Engineer: The site on this Bacillaceae thiamine pyrophosphokinase sets acidic and basic side chains around a hydrophobic patch. How does a nanobody cover the greasy part while satisfying the charges?

The target sequence is: MKTINIVAGGPKNLIPDLTGYTDEHTLWIGVDKGTVTLLDAGIIPVEAFGDFDSITEQERRRIEKAAPALHVYQAEKDQTDLDLALDWALEKQPDIIQIFGITGGRADHFLGNIQLLYKGVKTNIKIRLIDKQNHIQMFPPGEYDIEKDENKRYISFIPFSEDIHELTLTGFKYPLNNCHITLGSTLCISNELIHSRGTFSFAKGILIMIRSTD

The starting nanobody is: EVQLVESGGGVVQPGGSLRLSCAASGFTISNSPMYWYRQAAGIERELIASILRSGRIYYVDSVKGRFTISRDNSENTMYLQMNSLRAEDTGLYYCAADPSGAGDGFYGFFDYWGQGTLVTVSS

A model of the two together, with the target as the first chain:
Amino acid sequence: MKTINIVAGGPKNLIPDLTGYTDEHTLWIGVDKGTVTLLDAGIIPVEAFGDFDSITEQERRRIEKAAPALHVYQAEKDQTDLDLALDWALEKQPDIIQIFGITGGRADHFLGNIQLLYKGVKTNIKIRLIDKQNHIQMFPPGEYDIEKDENKRYISFIPFSEDIHELTLTGFKYPLNNCHITLGSTLCISNELIHSRGTFSFAKGILIMIRSTD
Amino acid sequence: EVQLVESGGGVVQPGGSLRLSCAASGFTISNSPMYWYRQAAGIERELIASILRSGRIYYVDSVKGRFTISRDNSENTMYLQMNSLRAEDTGLYYCAADPSGAGDGFYGFFDYWGQGTLVTVSS
Repeated sequence: MKTINIVAGGPKNLIPDLTGYTDEHTLWIGVDKGTVTLLDAGIIPVEAFGDFDSITEQERRRIEKAAPALHVYQAEKDQTDLDLALDWALEKQPDIIQIFGITGGRADHFLGNIQLLYKGVKTNIKIRLIDKQNHIQMFPPGEYDIEKDENKRYISFIPFSEDIHELTLTGFKYPLNNCHITLGSTLCISNELIHSRGTFSFAKGILIMIRSTD
Repeated sequence: EVQLVESGGGVVQPGGSLRLSCAASGFTISNSPMYWYRQAAGIERELIASILRSGRIYYVDSVKGRFTISRDNSENTMYLQMNSLRAEDTGLYYCAADPSGAGDGFYGFFDYWGQGTLVTVSS
């Protein structure tokens, strides 16, 4: 399985231990201060994005020493550096893209990062946003299985851009059968599985699923 | 080994009909949600029809009323009957499946794709 992991510049204390996400089929790329976060974890990125305004001269020298062949890309006004990094990753046609360092700080950056999940829907490439408490994914209409995860036991469903038609939740504490969920609704927040596996399906709309813990 | 093989594409006039087939092997099609996607030149694949494990069927608005998805469990084959074809229906048509149900919430983005079958609607 080909994996590309992206580490952006969000607060390091919200980023899980990155060494648990590495194997021989994983490429890492850094965005802004996320490049330093990767080096702190002993991970050498294959590409980096951003102008590095948020890093010190000492941190810049660390990057140059650890990855002397690293090319650093910078976005134009019409996209963020993370947006550019995601475009680069999508072009490589991985099986999955995982993005860290995307929570904390400014809410407009976080909401912008949620918008980027839609590129995975359009390209049929799996994208997951990850921090210590959350896994965030976006889904087109279909039927999906999920396993119980004691470390992320709460499961919330949020309409992204339109109403969700025929939402069915099976194996959940609060089940649903063919429910219409209006855009803007909070009805489907903080559910959980009651067995080892559950299923969700829907006929129309774009759905955000968040798995979380306290 | 899971495989999906599309067939039935071809050249047709506007207003015409085609029937696409997706022959599956390595899994039982009634145990997987199955999907039809199409890709016009220069753009990303778009979902156009789906049939769930329950037999529930969905279509995007642009094909609703013109296209019919079905499956034949005895032949382990999914079909797409396409009627009243238009120039904008031209593209490469793929079937997709997620028979594994890996349970991590990712596998609605289909582990398995066919090679595609070309449909050309020429004016």

Analyst: A ranked series of mutants offers clues. Every structure and outcome here is predicted, and none is measured. Numbering is sequential along each chain, not by an antibody scheme.

Engineer: The start is our current lead. Could R53L, in CDR2, cost the binder some grip?

Analyst: Yes, the predicted grip loosens sharply. Arginine forms salt bridges with target E143 and D145. Leucine has no charge to offer them, which may be why no reliable pose emerges.

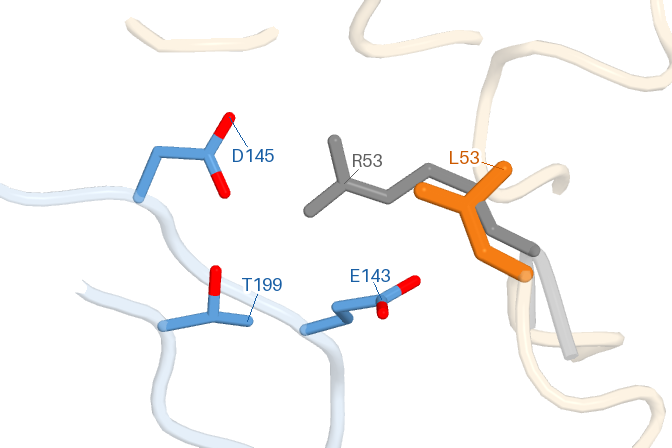
R53L is overlaid on the lead's pose near target E143 and D145, with the old side chain gray, the new one orange and target residues blue. Throughout, dashed lines are the polar contacts of just the one model drawn; the description keeps to bonds found in a majority of the models.

Engineer: Good or bad for binding: D104L, F106R and F109Y in CDR3?

Analyst: Bad, as modelled. The two phenylalanines cover a patch including target I96, I125 and F139. More polar replacements may suit it poorly, but the pose is uncertain and no mutation can be singled out.

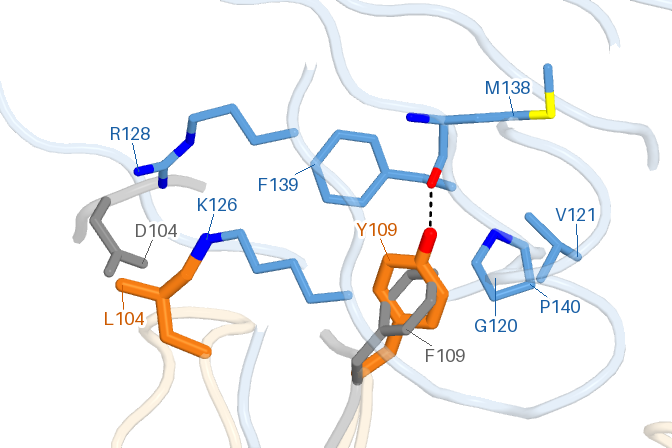
F109Y and D104L are shown with target K126, R128 and F139.

Engineer: Would P33N in CDR1, with G103I and G105L in CDR3, bind better or worse than the current lead?

Analyst: Far worse, by prediction, with no dependable pose. In the lead, P33 rests against target E143, and G105 pairs its backbone with target D145. Bulk in place of the glycines could distort the loop, though losing the proline may also matter.

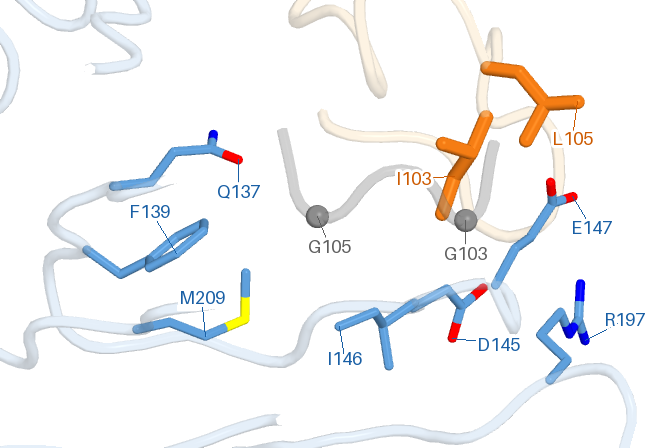
G103I and G105L appear near target D145, I146 and E147.

Engineer: Could Y58A in CDR2 loosen the grip?

Analyst: No, the computed grip stays about the same, and the lead stands. Alanine still touches target A203 but gives up target E166 and F202, while binder R56 loses its hydrogen bond to target N178. The ring seems dispensable in this design.

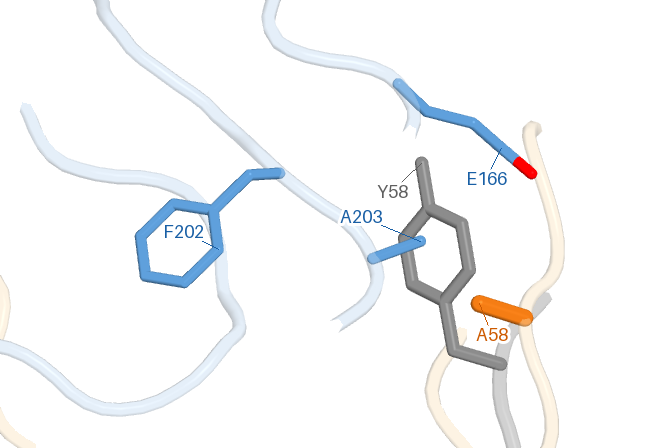
Y58A is shown beside target E166, F202 and A203.

Engineer: Is R56K, in the same loop, good or bad?

Analyst: Good, the predictions say, and it becomes the current lead. Lysine keeps the salt bridge to target E166 and the hydrogen bond to target N178. Some packing disappears here and in CDR3, so the contacts don't explain the gain.

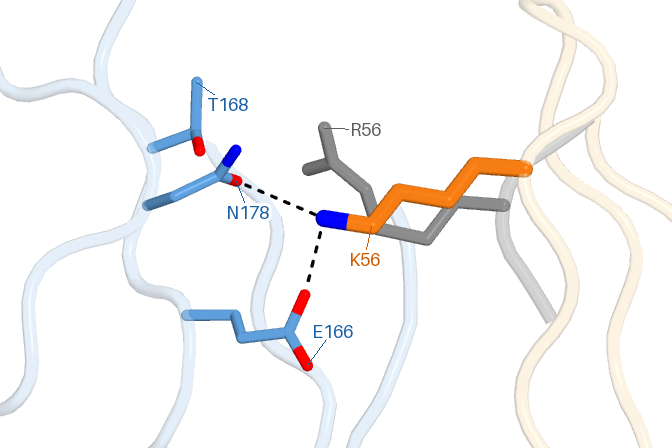
R56K is shown with target E166, T168 and N178.

Engineer: Would the CDR3 mutant with G103Y, D104T and Y107N bind better or worse?

Analyst: Worse than the current lead, as computed. Position 103 still only grazes target E147, and N107 gains contact with target K126. However, threonine drops the salt bridge that D104 makes to target R128 in this lead, one plausible cause.

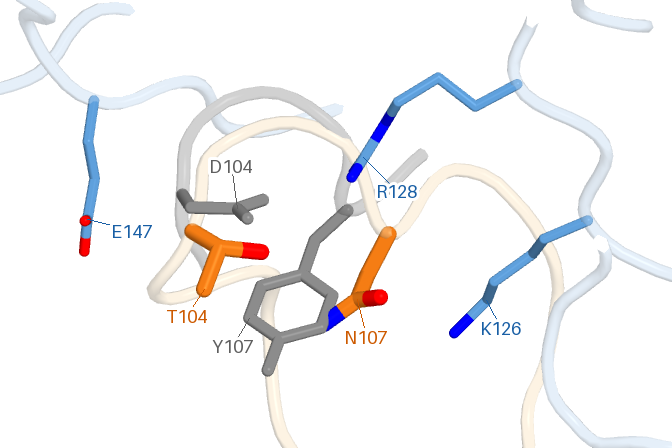
Y107N and D104T appear with target K126, R128 and E147.

Engineer: Could R53K cost some grip?

Analyst: Yes, a great deal of the predicted grip, and no convincing pose remains. The charge is kept, so target E143 and D145 probably need arginine's reach and its broad, hydrogen-bonding guanidinium group.

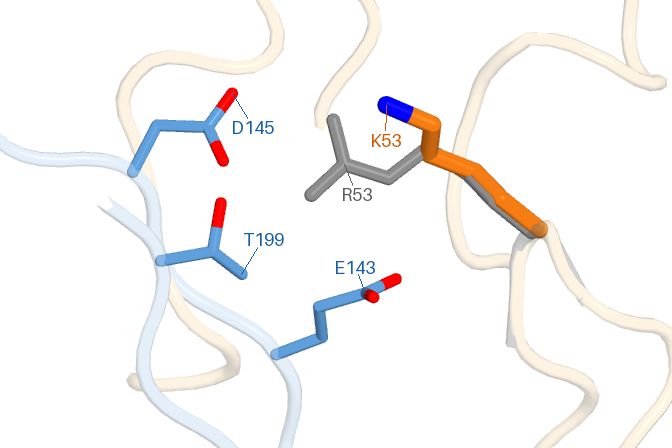
R53K is overlaid on the lead's pose beside target E143 and D145.

Engineer: Good or bad: D104L alone?

Analyst: Very bad in the prediction, which finds no trustworthy pose. Leucine cannot replace the salt bridge to target R128, suggesting that this basic spot favors an acidic partner.

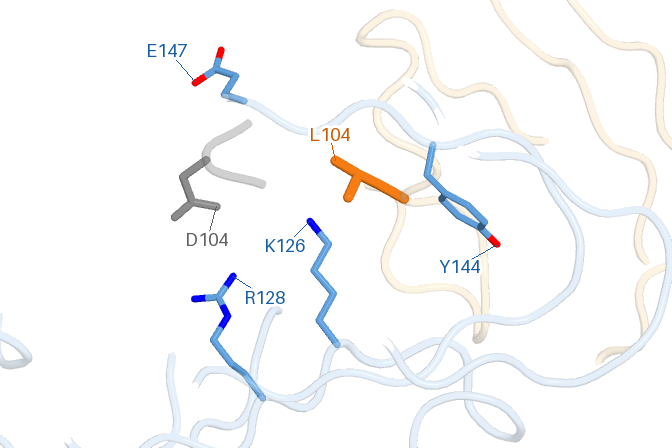
D104L is overlaid on the lead's pose near target K126 and R128.

Engineer: Would R53H, with A102N and G103N in CDR3, bind better or worse?

Analyst: Far worse, as modelled, with the pose unresolved. Binder A102 and G103 only brush target E147, whereas R53 holds the acidic pair. Short, mostly neutral histidine is the likeliest cause, given the single mutations at 53.

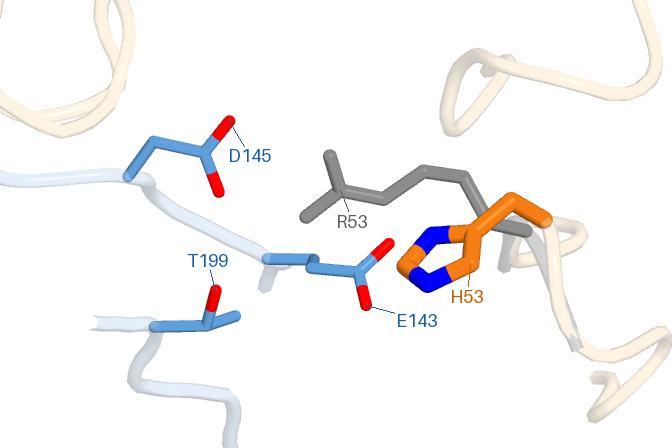
R53H is overlaid on the lead's pose near target E143 and D145.

Engineer: Could Y107K in CDR3 weaken the hold?

Analyst: No, the predicted hold tightens, and this mutation joins R56K in the current lead. Tyrosine hardly engages the target, while K107 makes a hydrogen bond involving backbone with target K126. The pose shifts, binder A102 and G103 gain similar bonds to that residue, and binder G101 pairs backbones with target D145. The benefit may come from reseating the loop more than from charge.

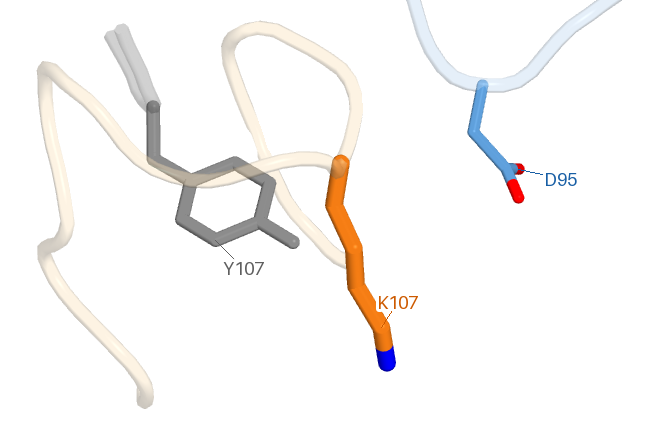
Y107K is shown with target D95, the old binder overlaid on the new pose.

Engineer: Good or bad for binding: G101V, G103Q and F110P, all in CDR3?

Analyst: Very good, by prediction, and all three enter the current lead. Positions 101 and 103 give up their backbone hydrogen bonds, leaving V101 without a steady partner and Q103 against target E147. P110 loses the phenylalanine's contact with target Y144. The pose shifts again, and binder Y37 and Y58 gain hydrogen bonds to target N124 and S201, respectively. Removing two glycines and adding proline may stiffen the loop in a useful shape, but the credit can't be divided.

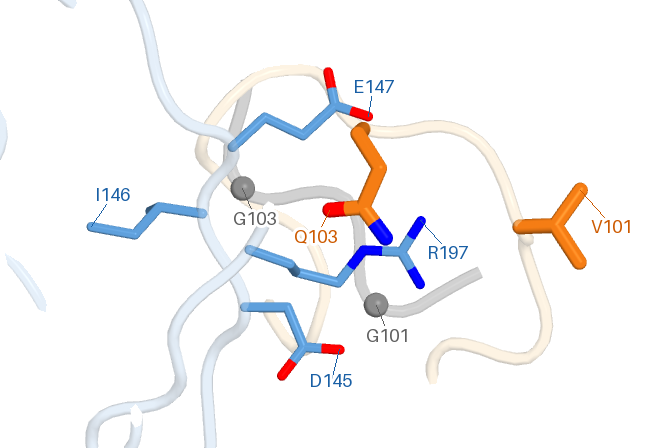
G103Q and G101V appear near target D145 and E147, the old binder overlaid on the new pose.

Engineer: Would G108Y, also in CDR3, bind better or worse than that?

Analyst: Far worse, as computed, with no credible pose. Glycine merely skims target E143 and Y144. There may be no room for a ring, or the loop may need glycine's backbone freedom.

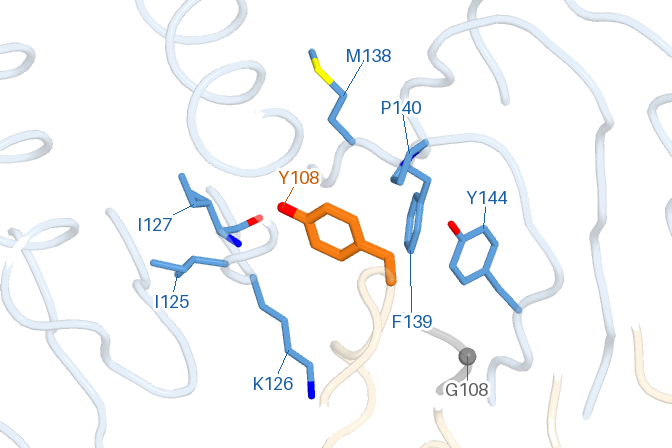
G108Y is overlaid on the lead's pose among target F139, P140 and Y144.

Engineer: Could P33D, Q103S and D104A together cost some grip?

Analyst: Yes, the expected grip falls steeply and the pose becomes uncertain. In the current lead, D104 forms a salt bridge with target K126 and a backbone hydrogen bond with target R128. Alanine removes that charge, serine shortens the side chain meeting target E147, and D33 puts an acid near target E143. Any could contribute.

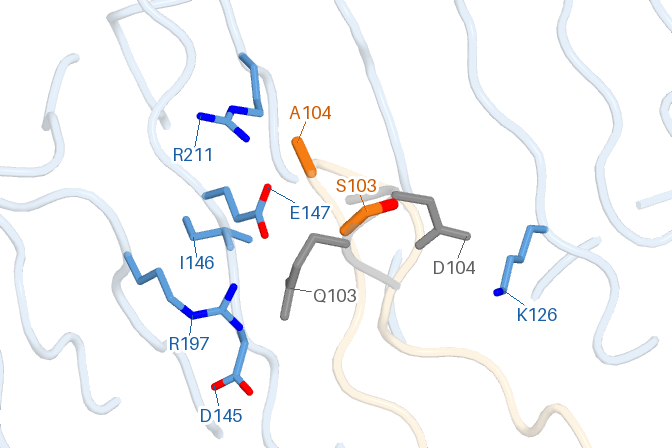
Q103S and D104A are shown with target K126 and E147.

Engineer: Good or bad: Q103S, F106T and K107R?

Analyst: Very bad, as modelled. S103 lets go of target E147. F106 lies across target I96, I127, F139 and their neighbors, whereas threonine reaches only target I146. R107 keeps the lead's backbone pairing with target D145 but brings its charge near target R197. Lost burial and repulsion are both plausible.

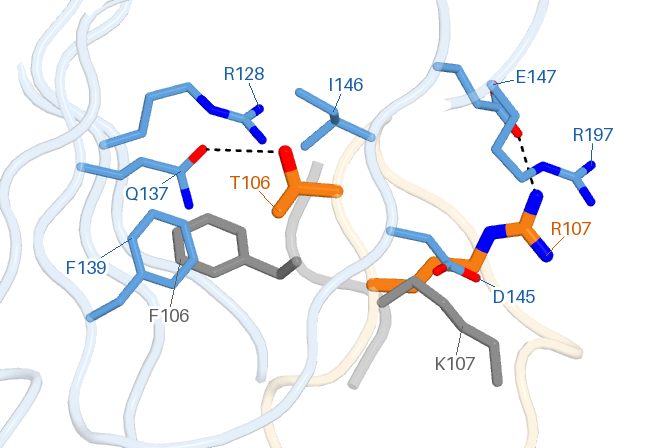
F106T and K107R appear with target F139, D145, I146 and R197.

Engineer: Would G105Q bind better or worse than the current lead?

Analyst: Far worse, by prediction. Glutamine touches target E147, but glycine's backbone hydrogen bond to target Q137 disappears. Binder Y58 and D104 also lose hydrogen bonds, and Q103 its packing, suggesting that a side chain here displaces the loop.

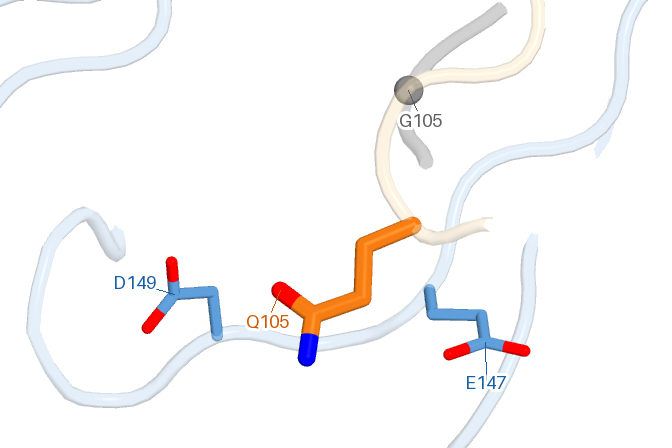
G105Q is shown near target E147 and D149, the old binder overlaid on the new pose.

Engineer: Could F109S loosen the grip?

Analyst: Yes, the computed grip loosens greatly, leaving no clear pose. The ring nestles among target N124, I125, K126, P140 and Y144. Serine is probably too small and polar to fill that space.

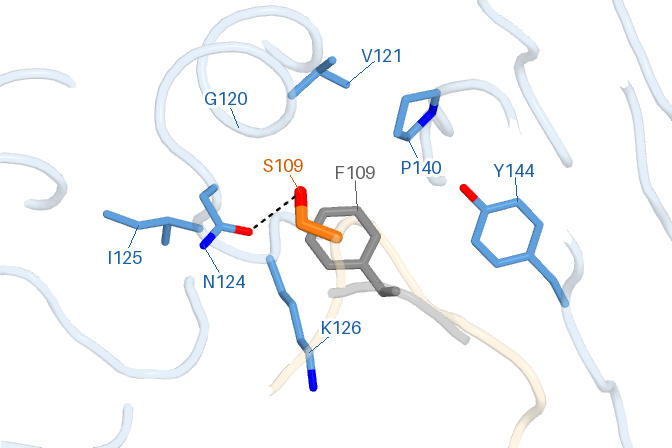
F109S is shown among target I125, P140 and Y144.

Engineer: Good or bad for binding: K107H?

Analyst: Very bad, the predictions say. Histidine still touches target D145 but loses the backbone pairing with it. Binder Y37 and Y58 lose their hydrogen bonds too, and Q103 its packing. The side chain at 107 seems to influence how the whole binder sits.

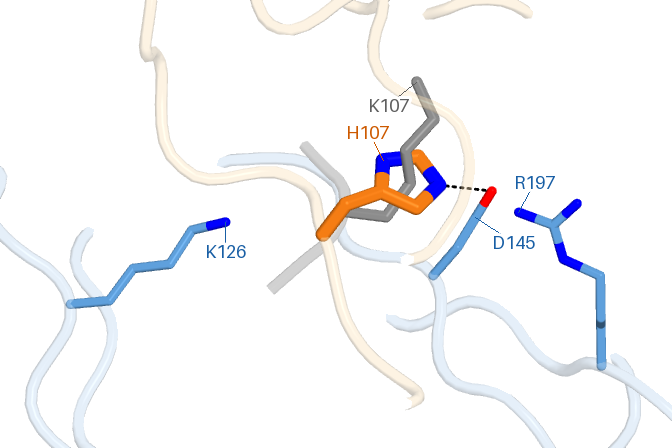
K107H appears with target K126, D145 and R197.

Engineer: Which design ranks highest overall?

Analyst: The one carrying R56K, G101V, G103Q, Y107K and F110P. It is predicted to bind far better than the start, with a confidently modelled interface.

Its sequence is: EVQLVESGGGVVQPGGSLRLSCAASGFTISNSPMYWYRQAAGIERELIASILRSGKIYYVDSVKGRFTISRDNSENTMYLQMNSLRAEDTGLYYCAADPSVAQDGFKGFPDYWGQGTLVTVSS

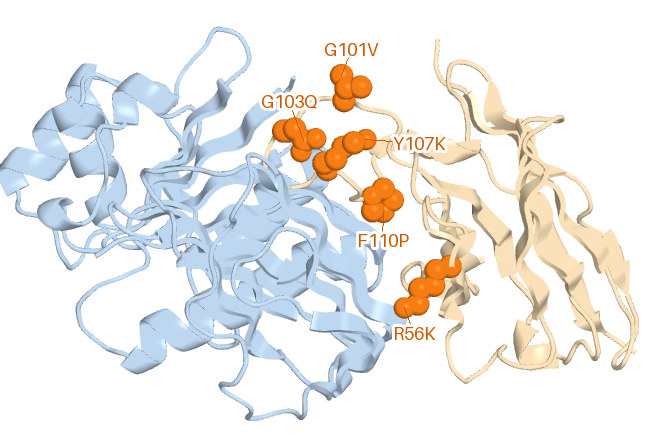
The final complex is shown with the target pale blue, the binder pale orange and side chains that differ from the start as orange spheres.

Engineer: So what does this target want from a binder?

Analyst: The predictions favor arginine at 53 against target E143 and D145, aspartate at 104 beside target K126 and R128, and lysine at 56 facing target E166. They favor phenylalanine on the hydrophobic patch at 109, and probably at 106, which is never changed alone. CDR3 does best with lysine at 107 and with V101, Q103 and P110 as a set.

They argue against replacing binder R53, even with lysine, removing the acid at 104, shrinking F109, or putting bulky side chains in place of G105 and G108.